# A helical minibinder against a phage protein

The target, a phage protein from the Terrabacteria group (possibly one domain of it): MRYDTEVTFVIEKDGFYDPELGEHVEPTLVETVKLANVTDLGTDRSKTLFGDIKQGAKVIRLLRPYTKEWDYVLIFNKLRRKTEKFEIITERNLRLKNTFIVQEVAFGG

The starting binder, 74 residues long: MSLRERVRDLVRRADRTMEALKEVEEEEDIYAGIAVLENYKKEYRRNLGGYRGMRREIRRLFRRIDRVTERLLQ

The predicted pose of the binder on its target:
Amino acid sequence: MRYDTEVTFVIEKDGFYDPELGEHVEPTLVETVKLANVTDLGTDRSKTLFGDIKQGAKVIRLLRPYTKEWDYVLIFNKLRRKTEKFEIITERNLRLKNTFIVQEVAFGG
Amino acid sequence: MSLRERVRDLVRRADRTMEALKEVEEEEDIYAGIAVLENYKKEYRRNLGGYRGMRREIRRLFRRIDRVTERLLQ
């Protein structure tokens, strides 16, 4: 298993007014890059067994747990030559926090 | 297809998926089945929540999905 794919975990922090500063704090993105093993979700057998597997789902595997909160991840797709955005499908079932099942979503959408 | 028919179809698909997961041993297939079940939950919430019938059955289904998923990941 190779951990050679960069995955960027992103938290979006909304802007707000800080009454102690007397200033508006701008929205920010907090990004954390990790090396991961990333594979497509399922096999040809899975598609036959379940029938309803959506395209664009991935399994992300890390060497060590990533326990910080995040809103989405970004992964560069070498075949499409594009950065793709993913959201988690289920977090409850992978509480070890080293494996994530994610689904591609639209940018800005 | 009516909302009622769509909800009944979703329940049947979820039940079939959980039944098929009883025969699965490989990690990739387990993860795939779990993702399908979680996506049924999302499909209901996003598209079918306007249908007022079968709410108890859906709550029971979601609890069963969660139990099956927890067991498969132990």
């Amino acid at each position: 298993m190779r951990y050679d794919t960069e995955v960027t975990f992103v938290i979006e922090k909304d802007g707000f007014y800080d009454p102690e500063l007397g200033e508006h704090v701008e929205p920010t993105l907090v990004e954390t890059v990790k090396l991961a093993n990333v594979t497509d979700l399922g096999t040809d057998r899975s598609k036959t067994l379940f029938g309803d597997i959506k395209q664009g789902a991935k399994v992300i595997r890390l060497l060590r747990p990533y326990t910080k909160e995040w809103d989405y991840v970004l992964i560069f797709n070498k075949l499409r030559r594009k950065t793709e955005k993913f959201e988690i499908i289920t977090e409850r079932n992978l509480r070890l926090k080293n494996t994530f099942i994610v689904q591609e979503v639209a940018f800005g959408g | 297809m009516s909302l009622r028919e769509r909800v009944r179809d979703l329940v049947r698909r979820a039940d079939r998926t959980m039944e098929a997961l009883k025969e699965v041993e490989e990690e990739e297939d387990i993860y795939a089945g779990i993702a399908v079940l979680e996506n049924y939950k999302k499909e209901y919430r996003r598209n079918l929540g306007g249908y007022r019938g079968m709410r108890r059955e859906i709550r029971r289904l979601f609890r069963r999905i969660d139990r099956v998923t927890e067991r498969l990941l132990q």

The target's site combined a helix bearing R45, S46, L49 and F50, a loop with D52, I53 and K54, and a mostly nonpolar surface including L41, V59, I89 and I101, bordered by R61 and E87. The binder lay across it with helix 2, flanked by helices 1 and 3. All structures, and all verdicts on whether binding rose, fell or held, came from computation rather than measurement.

## Helix 2 and its neighbors

D29L+E38F, both in helix 2, was predicted to improve binding. Binder L29 gave up the aspartate's salt bridge and hydrogen bonds to rest against target R45 and S46, while binder E26 took over the bridge to that arginine. Binder F38 lay against target E87 and I89. Nonpolar side chains plausibly buried more easily than acids, though neither swap was isolated. This design became the incumbent.

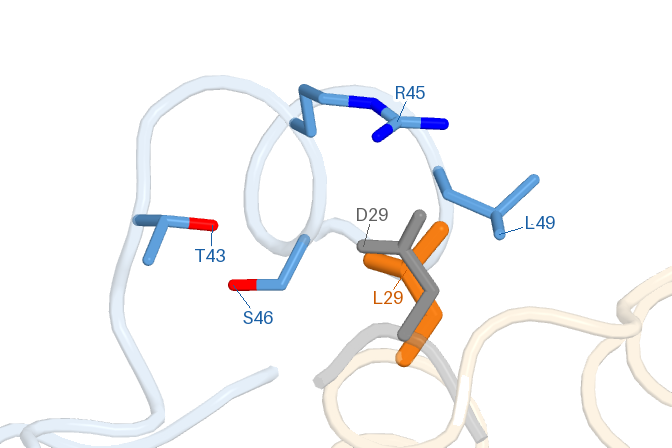
D29L near target T43, R45, S46 and L49, with the old side chain gray, the new one orange and target residues blue. These views use one predicted model apiece and draw its polar contacts as dashes; the text counts only contacts that most of the models share.

L21N+L73A was far inferior by the score, and no reliable complex emerged. Binder L21 in helix 1 had covered target F50, and L73 in helix 3 had met target T90. Both swaps removed nonpolar surface that may have steadied the flanks.

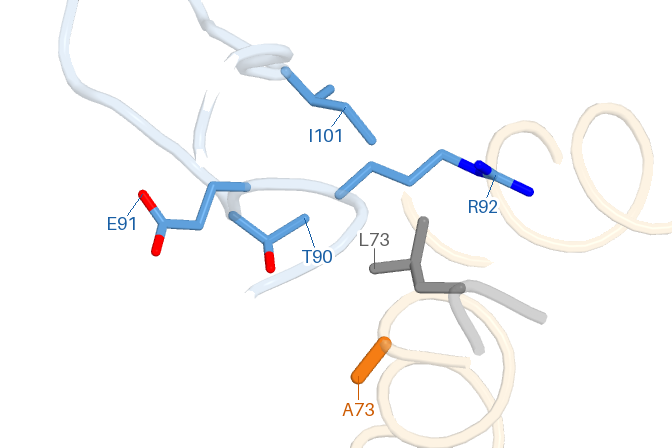
L73A on the earlier pose, near target T90, E91, R92 and I101.

E26W+I34N was computed to be strongly unfavorable, with an uncertain placement. Tryptophan could not keep the salt bridge from binder loop residue E26 to target R45, and polar asparagine was probably a poor substitute for binder I34 against target I101.

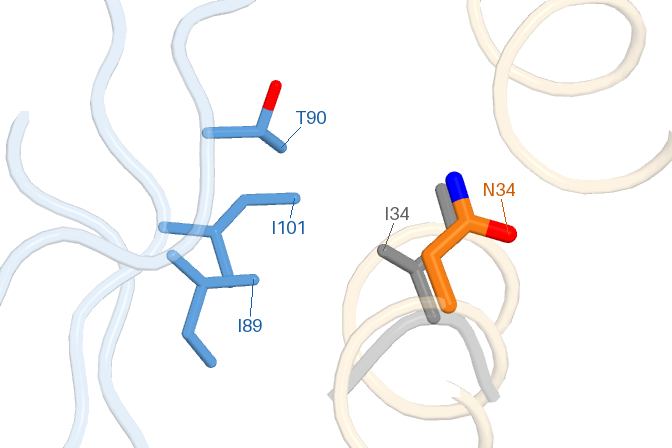
I34N on the earlier pose, near target I89, T90 and I101.

G33L+K42E was predicted to impair binding severely and yielded no dependable model. Binder G33 had grazed target F50, perhaps leaving little room for leucine. Binder K42 had paired with target E87, so glutamate would have turned attraction into repulsion.

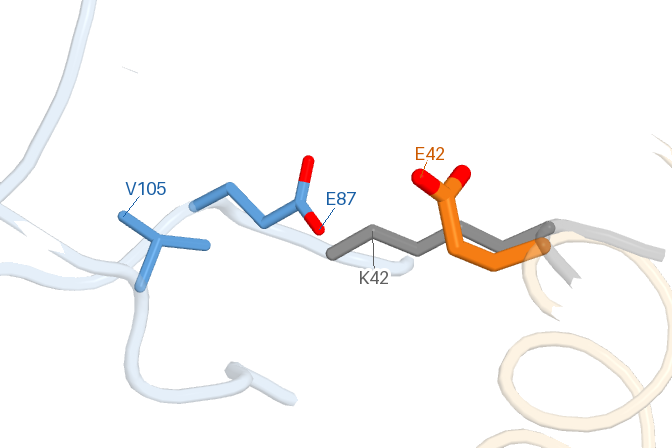
K42E on the earlier pose, near target E87 and V105.

## The target's helix and strand surface

L29E+A32S was inferior by the score. Both new side chains hydrogen-bonded to target S46 and kept the old packing, but binder E26 lost its bridge to target R45. The new bonds may not have repaid the cost of stripping water from polar groups.

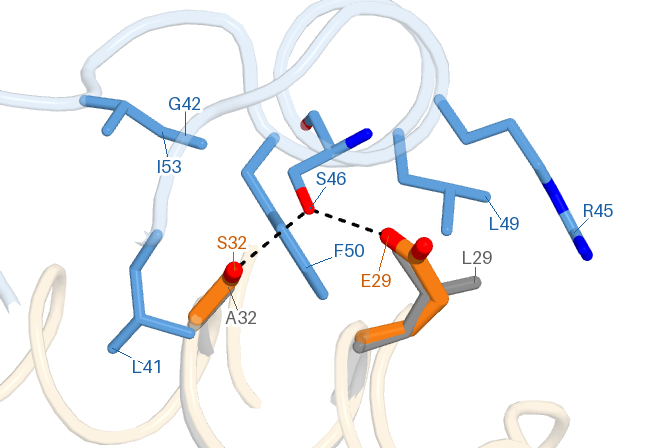
L29E+A32S near target L41, R45, S46, L49 and F50.

For A20M+Y31R, the computed effect was very unfavorable. Binder M20 in helix 1 reached target L49. Binder Y31 had spanned target L41, V59, T99 and I101, whereas arginine kept only V59 and brought positive charge near target R61. Binder E27 and E28 both lost their bridges to that residue, suggesting that the patch suited a neutral ring better.

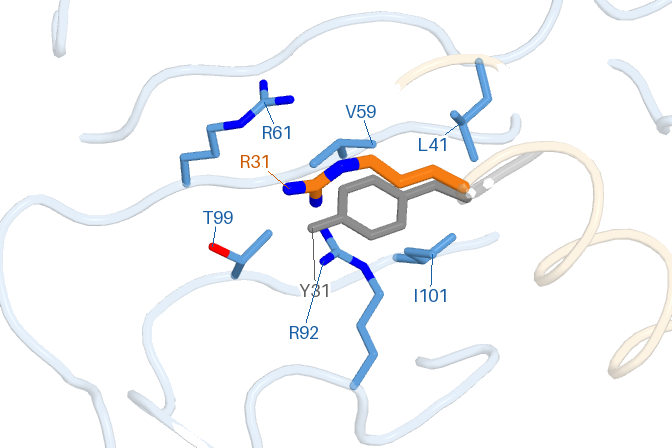
Y31R near target L41, V59, R61, T99 and I101.

E26K+A35E was predicted to impair binding greatly. Binder K26 faced target R45 with a like charge, replacing a salt bridge. Binder E35 pressed against target L41, A57 and I89, which alanine had only brushed, probably burying an acid among nonpolar groups.

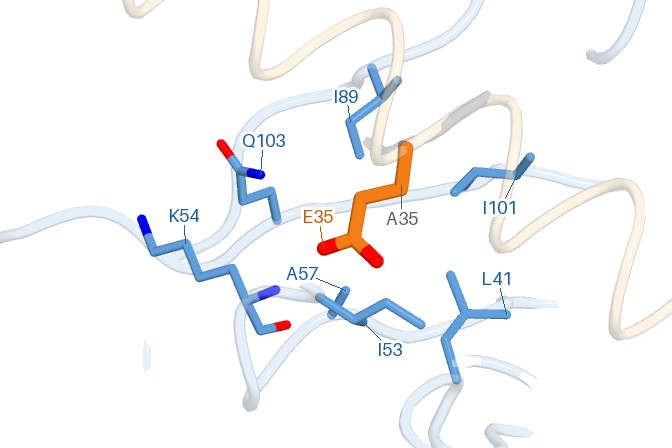
A35E near target L41, A57, I89 and I101.

E28Q+Y40M left the score essentially unchanged, and the incumbent stayed. Binder Q28 kept a hydrogen bond to target T39 and exchanged the salt bridge to target R61 for a hydrogen bond. Binder M40 lost the tyrosine's hold on target D52, as did binder R13 and V36. Those contacts seemed dispensable here, unless glutamine compensated.

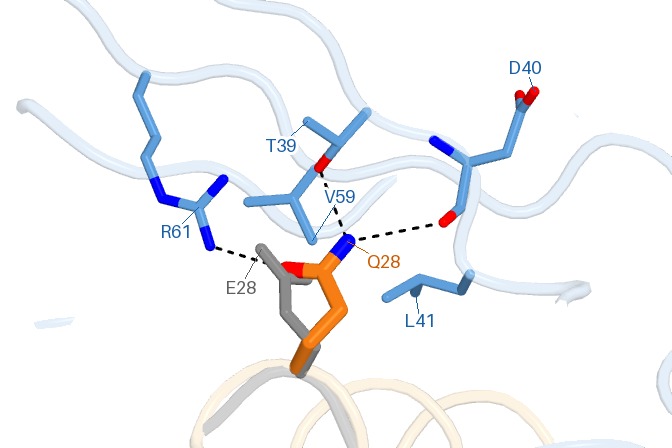
E28Q near target T39, D40, L41, V59 and R61.

I34R+Y40A came out far inferior by the score, without a credible binding mode. Binder position 40 had just tolerated losing its contact with target D52, so suspicion fell on the charge replacing binder I34 beside target I101, though alanine may also have contributed.

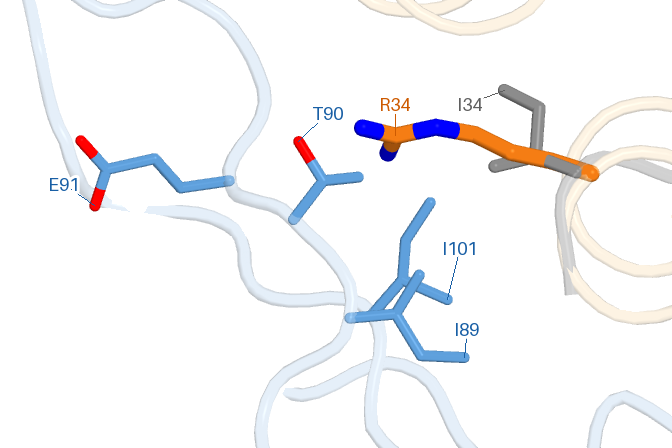
I34R on the earlier pose, near target I89, T90, E91 and I101.

## Around target R61 and D52

R13M+E27R was computed to be highly unfavorable. Binder R13 in helix 1 had bridged to target D52, and binder E27 in helix 2 to target R61; neither replacement held a lasting contact. Since the D52 bridge had vanished harmlessly before, the charge reversal was the likelier cause.

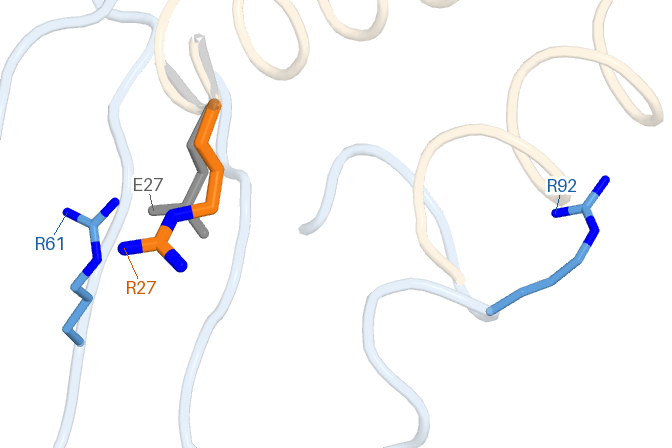
E27R near target R61 and R92.

With R13N+E28F, a large impairment of binding was predicted, and the binder's position was unresolved. Asparagine removed the charge facing target D52. Phenylalanine, unlike glutamine, could not preserve binder E28's hydrogen bonding to target T39 and R61.

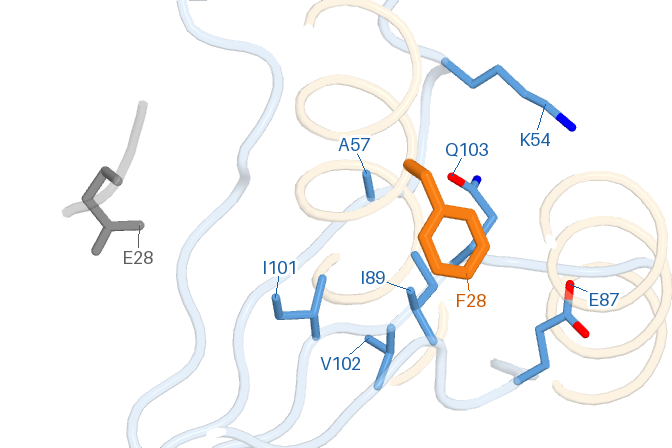
E28F on the earlier pose, near target K54, A57, I89, I101 and Q103.

V36A+K42R was far inferior by the score. Binder R42 kept the bridge to target E87, but A36 lost the valine's contacts with target F50, D52 and I53, and binder R13 and Y40 let go of target D52. The missing nonpolar bulk seemed the better explanation.

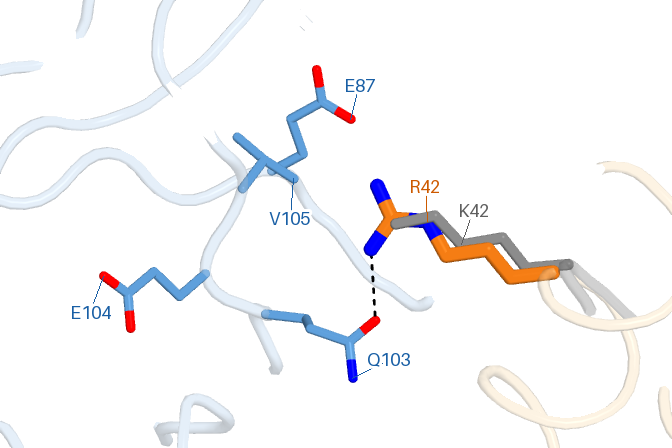
K42R near target E87, Q103, E104 and V105.

A32L+N39Q was computed to be unfavorable despite new contacts. Binder L32 reached target L41, G42 and I53 as well as F50, and binder Q39 added a hydrogen bond to target K54's backbone. Several contacts with target D52 disappeared, so the larger side chains may have shifted helix 2, but the contacts did not settle the cause.

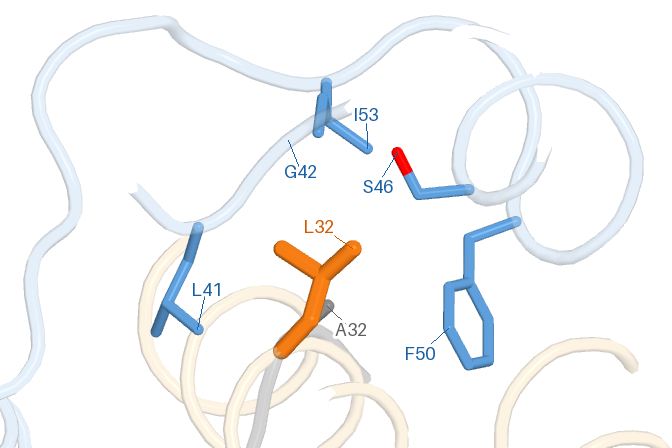
A32L near target L41, G42, S46, F50 and I53.

## Along helix 2 and out to the flanks

E26A+A35K was predicted to impair binding sharply, and no trustworthy complex formed. Alanine removed the bridge to target R45, while lysine put a long, charged chain where binder A35 had faced target L41, A57, I89 and I101. Like glutamate, it probably fitted that nonpolar space poorly.

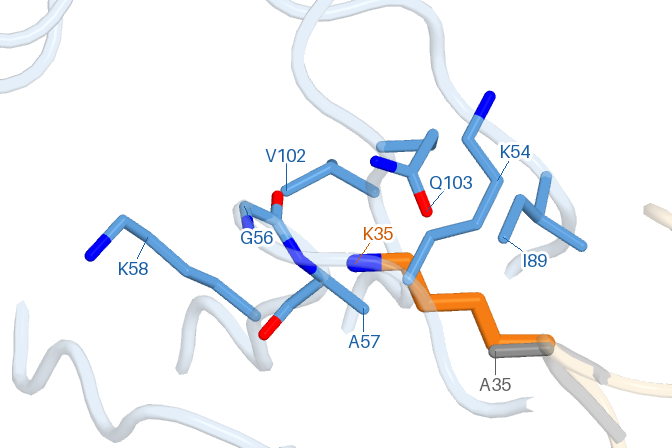
A35K on the earlier pose, near target K54, A57, I89 and Q103.

The score put L29I+F38V far below the incumbent. Binder I29 retained target R45 and S46 and added F50, whereas binder V38 kept only target I89 and neighboring N39 lost its bond to target Q103. The smaller surface at 38 may have mattered, as may two beta-branched residues, which suit helices poorly.

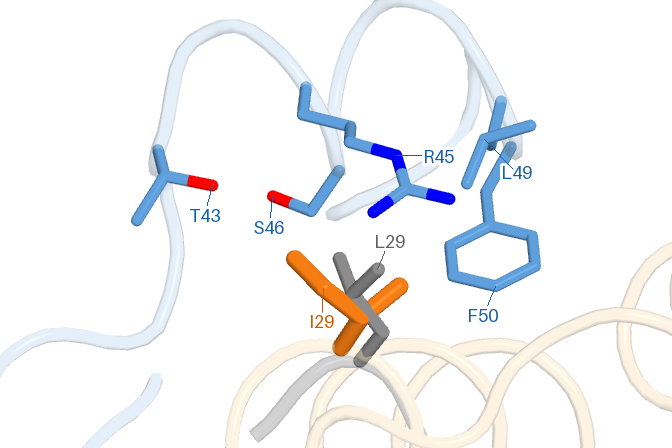
L29I near target T43, R45, S46, L49 and F50.

L21S+Y40V was computed to be unfavorable. Binder S21 hardly reached target F50, and binder V40 lost target D52. Because methionine at 40 had shed that contact without evident cost, reduced cover of target F50 was a plausible cause.

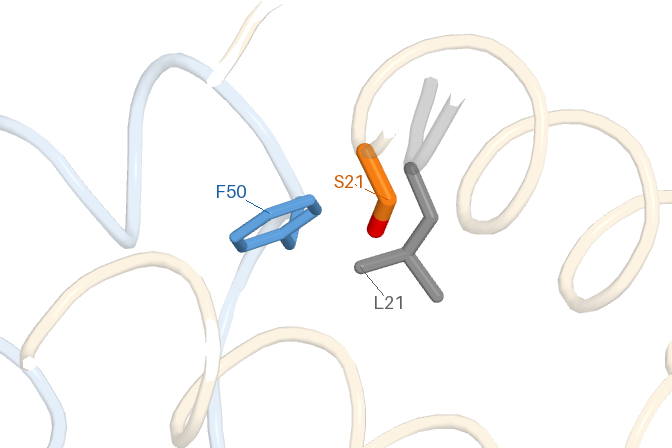
L21S near target F50.

E28N+K42R was superior by the score and became the incumbent. Binder N28 held target R61 through a hydrogen bond instead of a salt bridge. Binder R42 kept its bridge to target E87 and also leaned on target I89, a possible source of the gain, while binder E26's bridge to target R45 lapsed. K42R had also accompanied V36A, which further implicated the valine's loss in that earlier result.

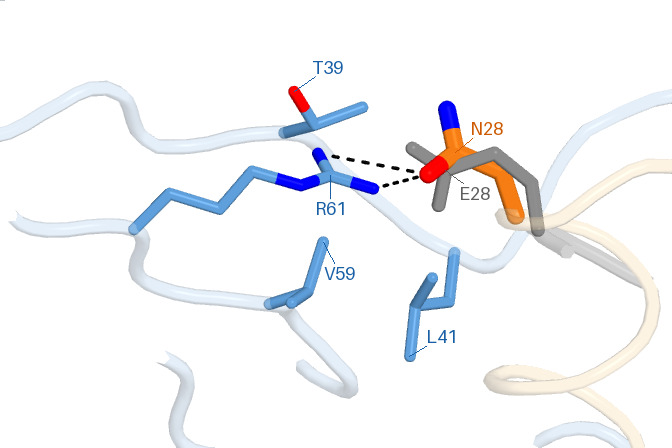
E28N near target T39, L41, V59 and R61.

N28Q+D66V was predicted to impair binding heavily, leaving the placement uncertain. Binder N28 had bonded to target R61, and D66 in helix 3 had touched target L94 near the like charge of target E91. Glutamine at 28 had been tolerated in another background, casting suspicion on valine, but the contacts did not explain why removing a repulsion would hurt.

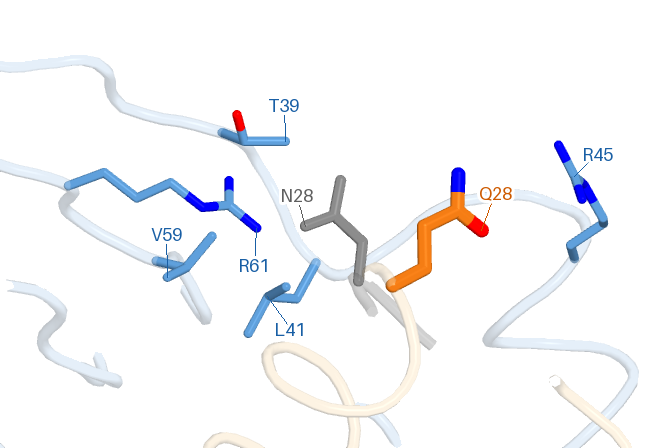
N28Q on the earlier pose, near target T39, L41, R45, V59 and R61.

## The whole interface

The best design carried E28N+D29L+E38F+K42R. It was far superior to the start by the score and had a confidently predicted interface.

Its sequence: MSLRERVRDLVRRADRTMEALKEVEEENLIYAGIAVLFNYKREYRRNLGGYRGMRREIRRLFRRIDRVTERLLQ

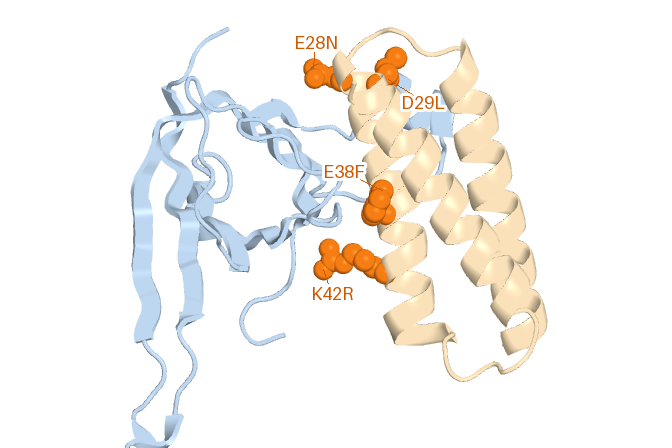
The final complex, with the target pale blue, the binder pale orange and side chains differing from the start as orange spheres.

Every design paired its swaps, so lessons about single positions remained inferences. The predictions favored a largely nonpolar face on binder helix 2: L29 against target R45 and S46, Y31 over target L41, V59 and I101, I34 on target I101, V36 by target I53, and F38 across target I89 to L94. Small residues suited binder positions 32, 33 and 35, while binder L21 covered target F50 and L73 rested on target L96.

At the edges, the predictions favored an acid at binder 27 and a small hydrogen-bonding side chain at 28 facing target R61, with arginine at 42 facing target E87. Binder Y40 appeared more replaceable. They argued against putting charges into the nonpolar center, shrinking its larger side chains, or setting like charges opposite target R45, R61 or E87.